# Reading a minibinder's interface with AmpD

A tryptophan in a surface loop is the landmark of this site on AmpD, the 1,6-anhydro-N-acetylmuramyl-L-alanine amidase of Gammaproteobacteria. Against it sits a helical minibinder of 74 residues. All structures and effects here come from computational prediction, and real binding may differ.

Target sequence: MRISDYFFVDAKKILSPNFSDREKNVDLIVLHSISLPEGEYDNDNVEDLFMNKLNFDLHSSFQDLRNVKVSAHLYIKRDGTIIQFVPFNKCAWHAGESIFKGRKNCNEFSIGIEIQGKVDEEYTREQYENLKKIVDALKKFFQLNDVVAHSEISPERKKDPGPLFDWSKLDEN

Starting binder: MSVYEKAKNWTKEEIEEFVDTPEFEELFKKYKEPSDYVIEKAEGLSDEELKKKVLEIFNQQVDQAIADEVKEKQ

Modelled complex:
Amino acid sequence: MRISDYFFVDAKKILSPNFSDREKNVDLIVLHSISLPEGEYDNDNVEDLFMNKLNFDLHSSFQDLRNVKVSAHLYIKRDGTIIQFVPFNKCAWHAGESIFKGRKNCNEFSIGIEIQGKVDEEYTREQYENLKKIVDALKKFFQLNDVVAHSEISPERKKDPGPLFDWSKLDEN
Amino acid sequence: MSVYEKAKNWTKEEIEEFVDTPEFEELFKKYKEPSDYVIEKAEGLSDEELKKKVLEIFNQQVDQAIADEVKEKQ
């Protein structure tokens, strides 16, 4: 996959307002799971959340999101569709309270990838195929080696992408 | 209960008052410890400017905690 101006050329681009500048080099990829409501996939609610356009009346669980500002760089839907919300040189707001190898606030030095799903369901073949292409391209572009679960940088708070995520799909060996 | 879990239910005014609490002072001390991000950004900033940045990071982390909890509701 090609990167131009800190975007994947082949990704659908939906430019989120939920980002900040950063000056740290990117050296970490963080994998997440998301669906809104959990386990419902045929909708645009995640896109709408990241664009500050979510209709909070669609589901009772959305009421707490009314003033919440969050994002990710990339979102991989169940059919493998790739959406990019934030250019890779900007800080997306995805990690929360986090630490990696003693470094706090992982947003500042990482790429956040949301994989549409939930922790107790398998991810799709199309998601794995595109995730591998994405991860390989980002590893080369940023000369980085570390790809971690959200649960690894926030172990008391987070469980995603969960025990059904098949890490062997990312291995070249 | 972590301060981030408590903060989920705070009003905007309570979040703004957080900077005057002992919990914020402990958080601020942690961000003054050596780290690639804080050291590089802290050069040339007054303590007031750095406290504002730490509060911004805290607010982002509260928002993420709320979103994460909603993602996991059935």

The binder's fifth helix makes most of the contacts, running from target W93 and its neighbours, past target L65 and V68, toward target E38. Each trial mutates the incumbent, the best design so far, and is judged against it.

## Trial 1: I66V/K73W

Binder I66 rests against target D64 and V68, while binder K73 touches target S61 and pairs with D64. With valine and tryptophan in their places, the design ranks far worse and has no reliable pose. Trimming a hydrophobic contact could be responsible, as could trading a salt bridge for a bulky ring.

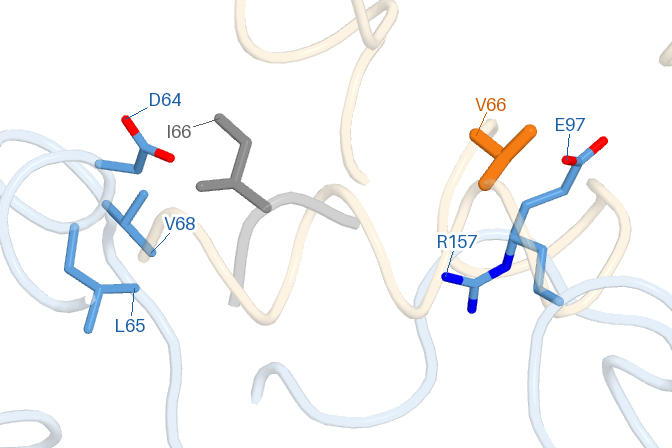
Binder I66V is overlaid on the incumbent's pose, old side chain gray and new orange, with target residues including D64, L65 and V68 in blue. Only one of the repeated predictions is pictured each time, with dashes for its possible hydrogen bonds; the text follows the consensus of the predictions, so the two can differ.

## Trial 2: D63I/I66G

Binder D63 and I66 both lean on target V68, and D63 also hydrogen-bonds to the backbone of target K69. The predicted effect of changing both is strongly negative. No convincing complex emerges, perhaps because isoleucine's side chain cannot make that hydrogen bond, or because glycine removes packing and loosens the helix.

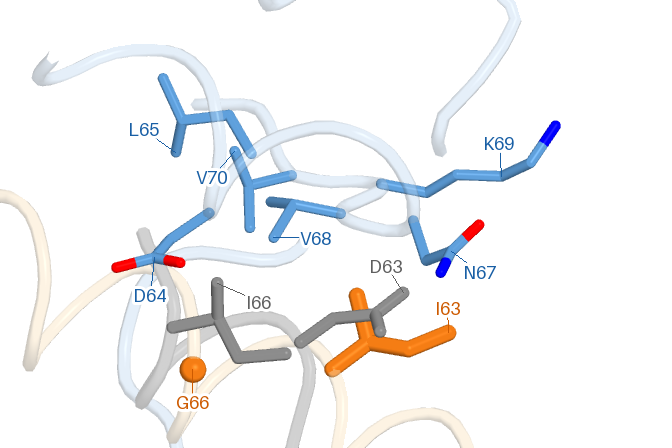
Binder D63I/I66G is shown with target D64, L65, V68 and K69.

## Trial 3: Q60F/Q61N

Binder Q60 lies against target W93, and binder Q61 against target G96 and E97. This pair of mutations ranks worse, leaving the binder's placement uncertain. Phenylalanine may fit poorly beside the tryptophan, or asparagine may be too short to reach the loop.

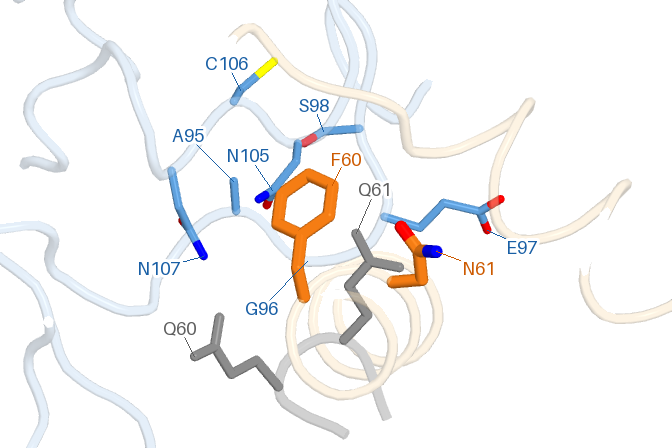
Binder Q60F/Q61N is overlaid on the incumbent's pose near target G96, E97, N105 and N107.

## Trial 4: Y37L/D63I

Binder Y37, in the fourth helix, only grazes target K24. Its mutation comes with another test of binder D63, the partner of the target K69 backbone. The modelled interaction gets much weaker, with no dependable pose. Suspicion falls on D63I, shared with trial 2, though neither trial isolates it.

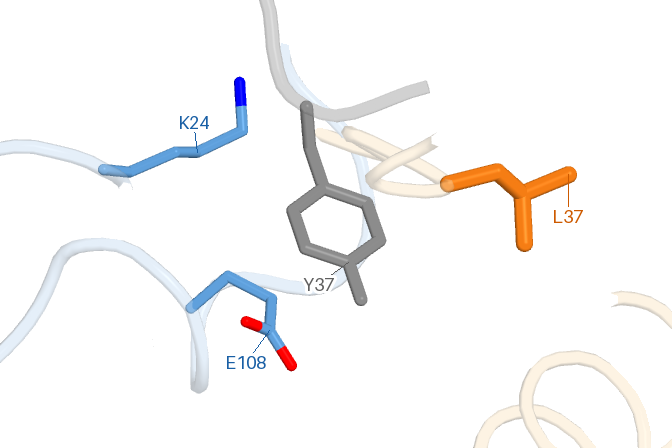
Binder Y37L is superposed on the incumbent's pose beside target K24 and E108.

## Trial 5: Y37I/K71G

Here the lightly engaged binder Y37 changes along with K71, which contacts target I34 and forms a salt bridge with target E114. The combination is predicted to be very harmful, and the binder cannot be placed with confidence. Losing the lysine's reach and charge, while putting glycine in a helix, seems the likelier cause.

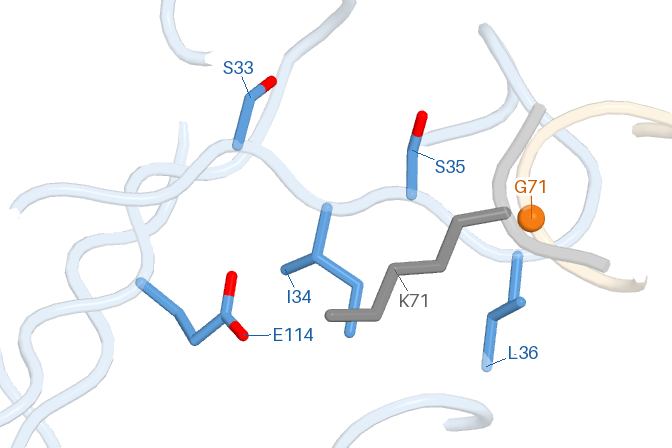
Binder K71G is overlaid on the incumbent's pose near target S33, I34 and E114.

## Trial 6: D63A/I66V

Binder D63 and I66, which flank target V68, both get smaller side chains. The variant ranks far worse and yields no trustworthy contacts. Alanine suits a helix but cannot replace the aspartate's hydrogen bond, and valine offers less surface than isoleucine, so either loss could matter.

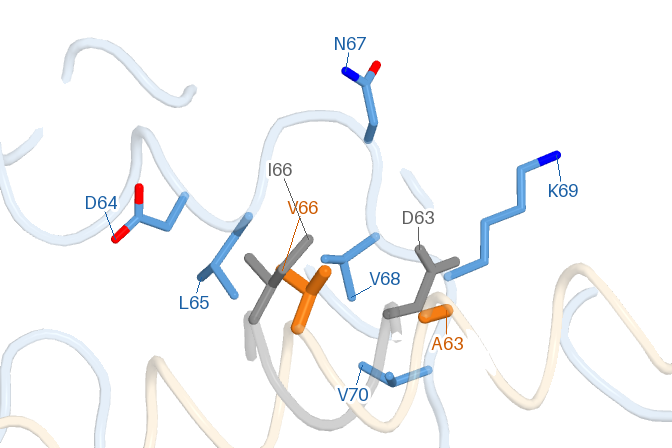
Binder D63A/I66V is shown with target D64, V68, K69 and V70.

## Trial 7: Y37H/Q74N

Binder Y37 brushes target K24, and the binder's terminal Q74 hydrogen-bonds to target E38. Together the mutations are predicted to be harmless, without displacing the incumbent. H37 makes no lasting contact, while N74 settles against target P37 and E38, so a shorter amide appears adequate. Tolerance at binder position 37 also points toward K71G as the trouble in trial 5.

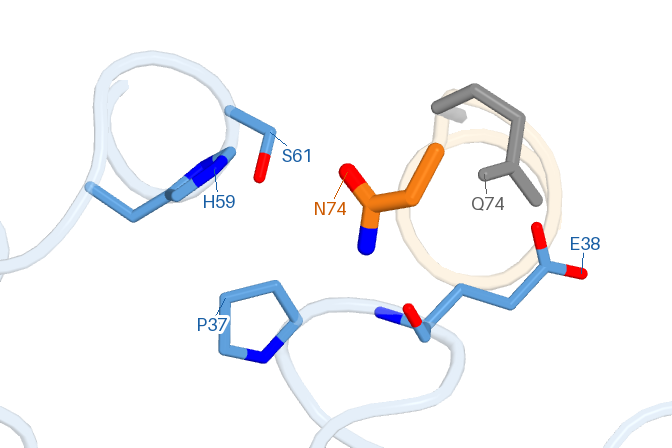
Binder Q74N is shown with target P37, E38, H59 and S61.

## Trial 8: Q74F

Binder Q74, the partner of target E38, now changes alone to phenylalanine. The predicted effect is strongly negative, and no pose is well defined. Since glutamine and asparagine are both accepted, the likely problem is a large nonpolar ring beside an acidic loop.

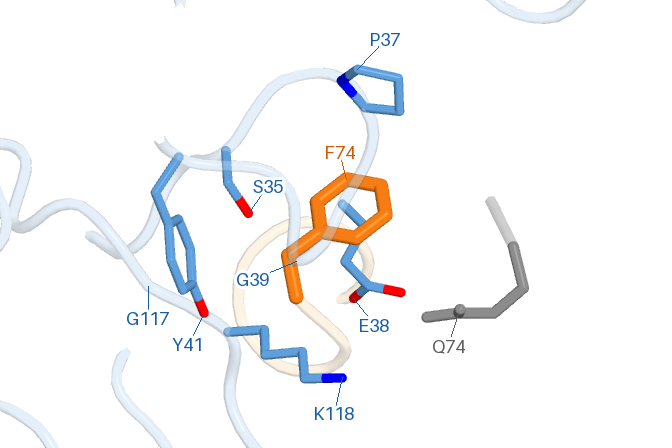
Binder Q74F is superposed on the incumbent's pose near target P37, E38 and Y41.

## Trial 9: K41N

Binder K41, in the fourth helix, forms a salt bridge with target E23. With asparagine the design ranks about the same, and the incumbent stays. N41 has no persistent contact, and binder E40 now lies against E23 despite their like charges. The salt bridge evidently adds little, as is common for ion pairs exposed to water.

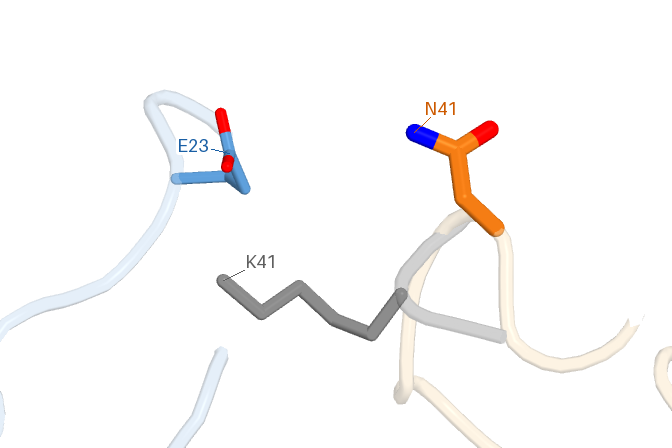
Binder K41N is shown with target E23.

## Trial 10: D68E

Binder D68, in the fifth helix, pairs with the positive charges of target R157 and K158. Lengthening it by a methylene makes the modelled interaction much weaker, with no reliable pose to inspect. Because the charge is unchanged, the position of the carboxylate is probably what counts.

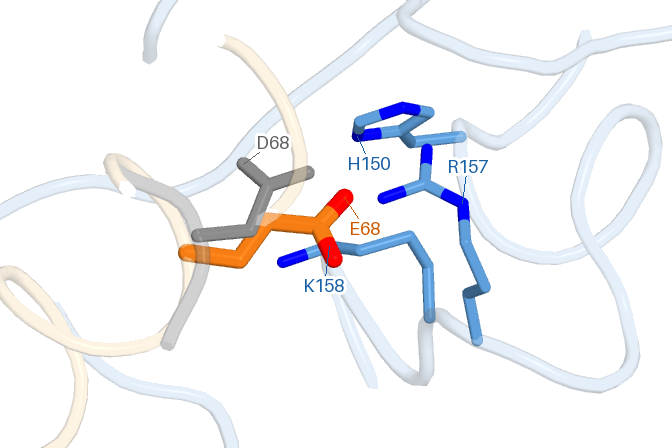
Binder D68E is overlaid on the incumbent's pose beside target H150, R157 and K158.

## Trial 11: Y4F

Binder Y4 reaches from the first helix to target E97. Removing its hydroxyl is predicted to be harmless, though the mutation is not kept. F4 still rests on E97, suggesting that the ring suffices for this contact.

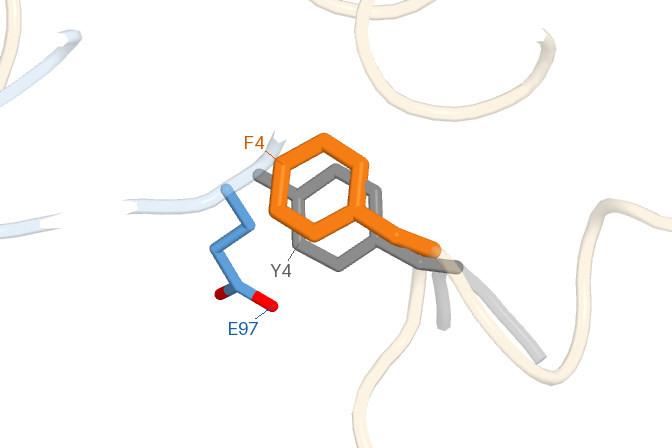
Binder Y4F is shown with target E97.

## Trial 12: Y37L

Binder Y37, with its glancing contact to target K24, becomes leucine on its own. The ranking is essentially unchanged, and the incumbent remains. L37 has a backbone hydrogen bond with K24, which needs no aromatic ring. This neutral result implicates D63I in the large loss of trial 4.

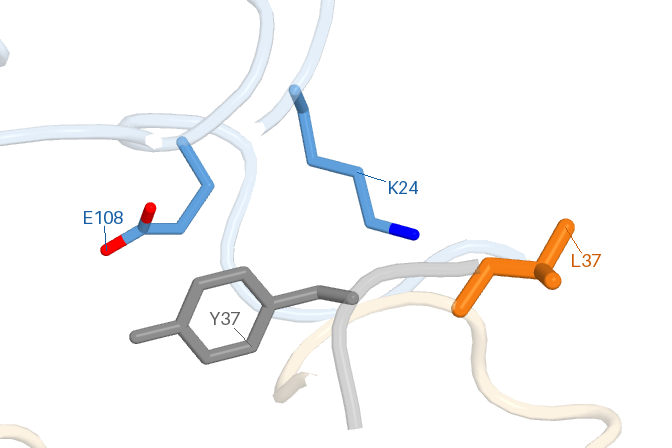
Binder Y37L is shown with target K24 and E108.

## Trial 13: S35D/D63N

Binder S35 sits in a loop with no regular target partner, while binder D63 engages target V68 and the K69 backbone. The predicted effect is neutral, and neither mutation is carried forward.

D35 just reaches target K104, and N63 preserves the backbone hydrogen bond while contacting V68 and K69. Elsewhere, binder Y31 and Q60 gain hydrogen bonds to target N105 and N107, respectively. Set beside the isoleucine and alanine variants, this suggests that binder position 63 needs hydrogen bonding more than charge.

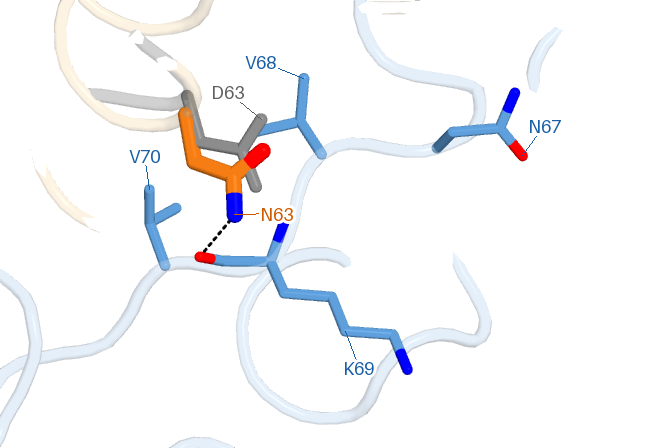
Binder D63N is shown with target N67, V68, K69 and V70.

## Trial 14: P34G

Binder P34, in the third helix, makes no sustained contact with the target. The glycine variant ranks better and becomes the incumbent. G34 has no steady partner either, although the binder's S2 gains a hydrogen bond to target E97. Local contacts do not explain the improvement; removing proline's constraint may let the backbone adjust.

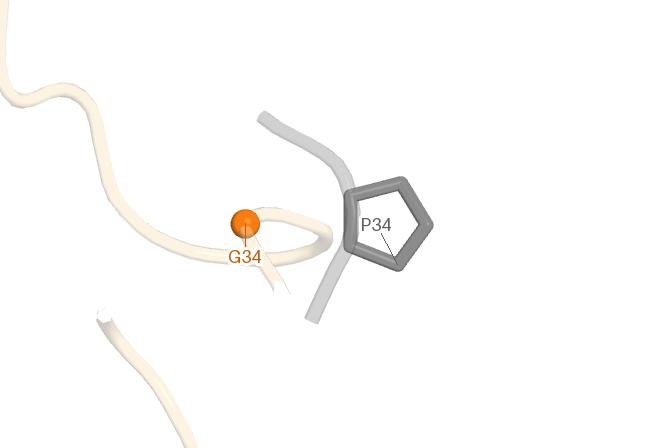
Binder P34G is shown with no target residue near enough to draw.

## Trial 15: K30E/A67F

In the incumbent carrying P34G, binder K30 lies near the like charge of target K104, and binder A67 touches target V70. The modelled interaction gets much stronger with the two mutations, and both are kept.

E30 forms a salt bridge with K104, while F67 reaches a hydrophobic cluster of target I34, L36, L49 and L65. Binder Y31 now contacts K104, binder G34 makes a backbone-to-backbone hydrogen bond with it, and binder S35 hydrogen-bonds to target E108. The bond between binder S2 and target E97 disappears. Turning repulsion into attraction and burying more nonpolar surface are both plausible gains, but their shares cannot be separated.

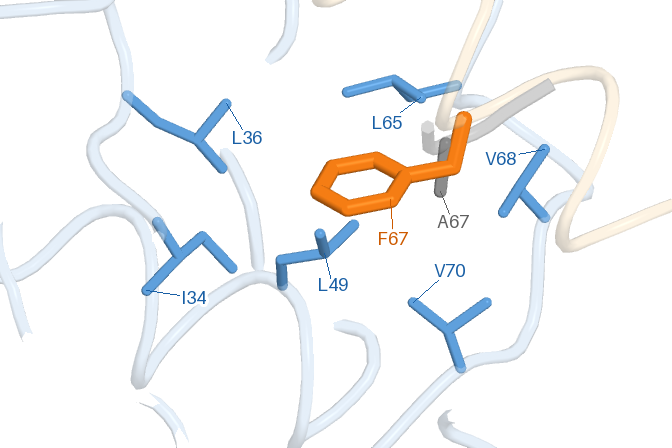
Binder A67F is shown with target I34, L36, L49, L65, V68 and V70.

## The design with K30E/P34G/A67F

The best design overall carries K30E/P34G/A67F. It ranks far better than the start, and its interface is predicted with confidence.

Final binder: MSVYEKAKNWTKEEIEEFVDTPEFEELFKEYKEGSDYVIEKAEGLSDEELKKKVLEIFNQQVDQAIFDEVKEKQ

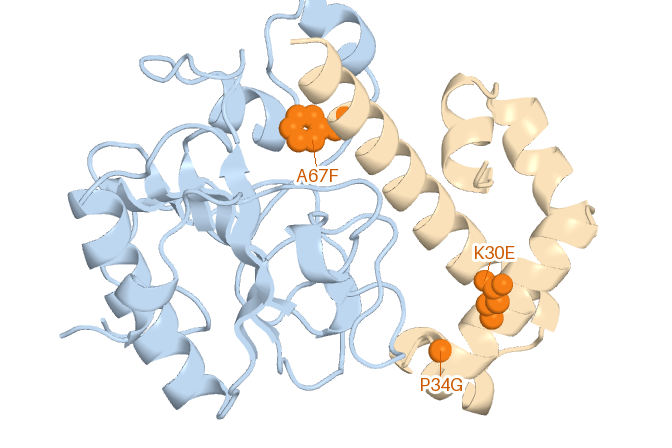
The whole final complex has the target in pale blue and the binder in pale orange, with side chains changed by K30E/P34G/A67F as orange spheres.

## What this target wants from a binder

The predictions favor a helix with nonpolar packing among well-placed polar groups. Binder F67 meets target I34, L36, L49 and L65, flanked by binder I66 against target V68 and binder V70 against target L65. Binder Q60, Q61 and Q64 line the target loop from W93 to E97. A short hydrogen-bonding residue, aspartate or asparagine, is favored at binder position 63, and aspartate at 68, facing target K158. Outside that helix, glycine is preferred to proline at binder position 34, and glutamate at 30 complements target K104, though it is tested only alongside F67.

The predictions argue against glutamate at binder position 68, phenylalanine in place of an amide at 74, and nonpolar side chains at 63. Shrinking binder I66, removing the K71 side chain or introducing Q60F/Q61N also looks risky, on the evidence of paired mutations. Binder positions 4, 37 and 41 appear more forgiving, each accepting a substitution with little predicted change.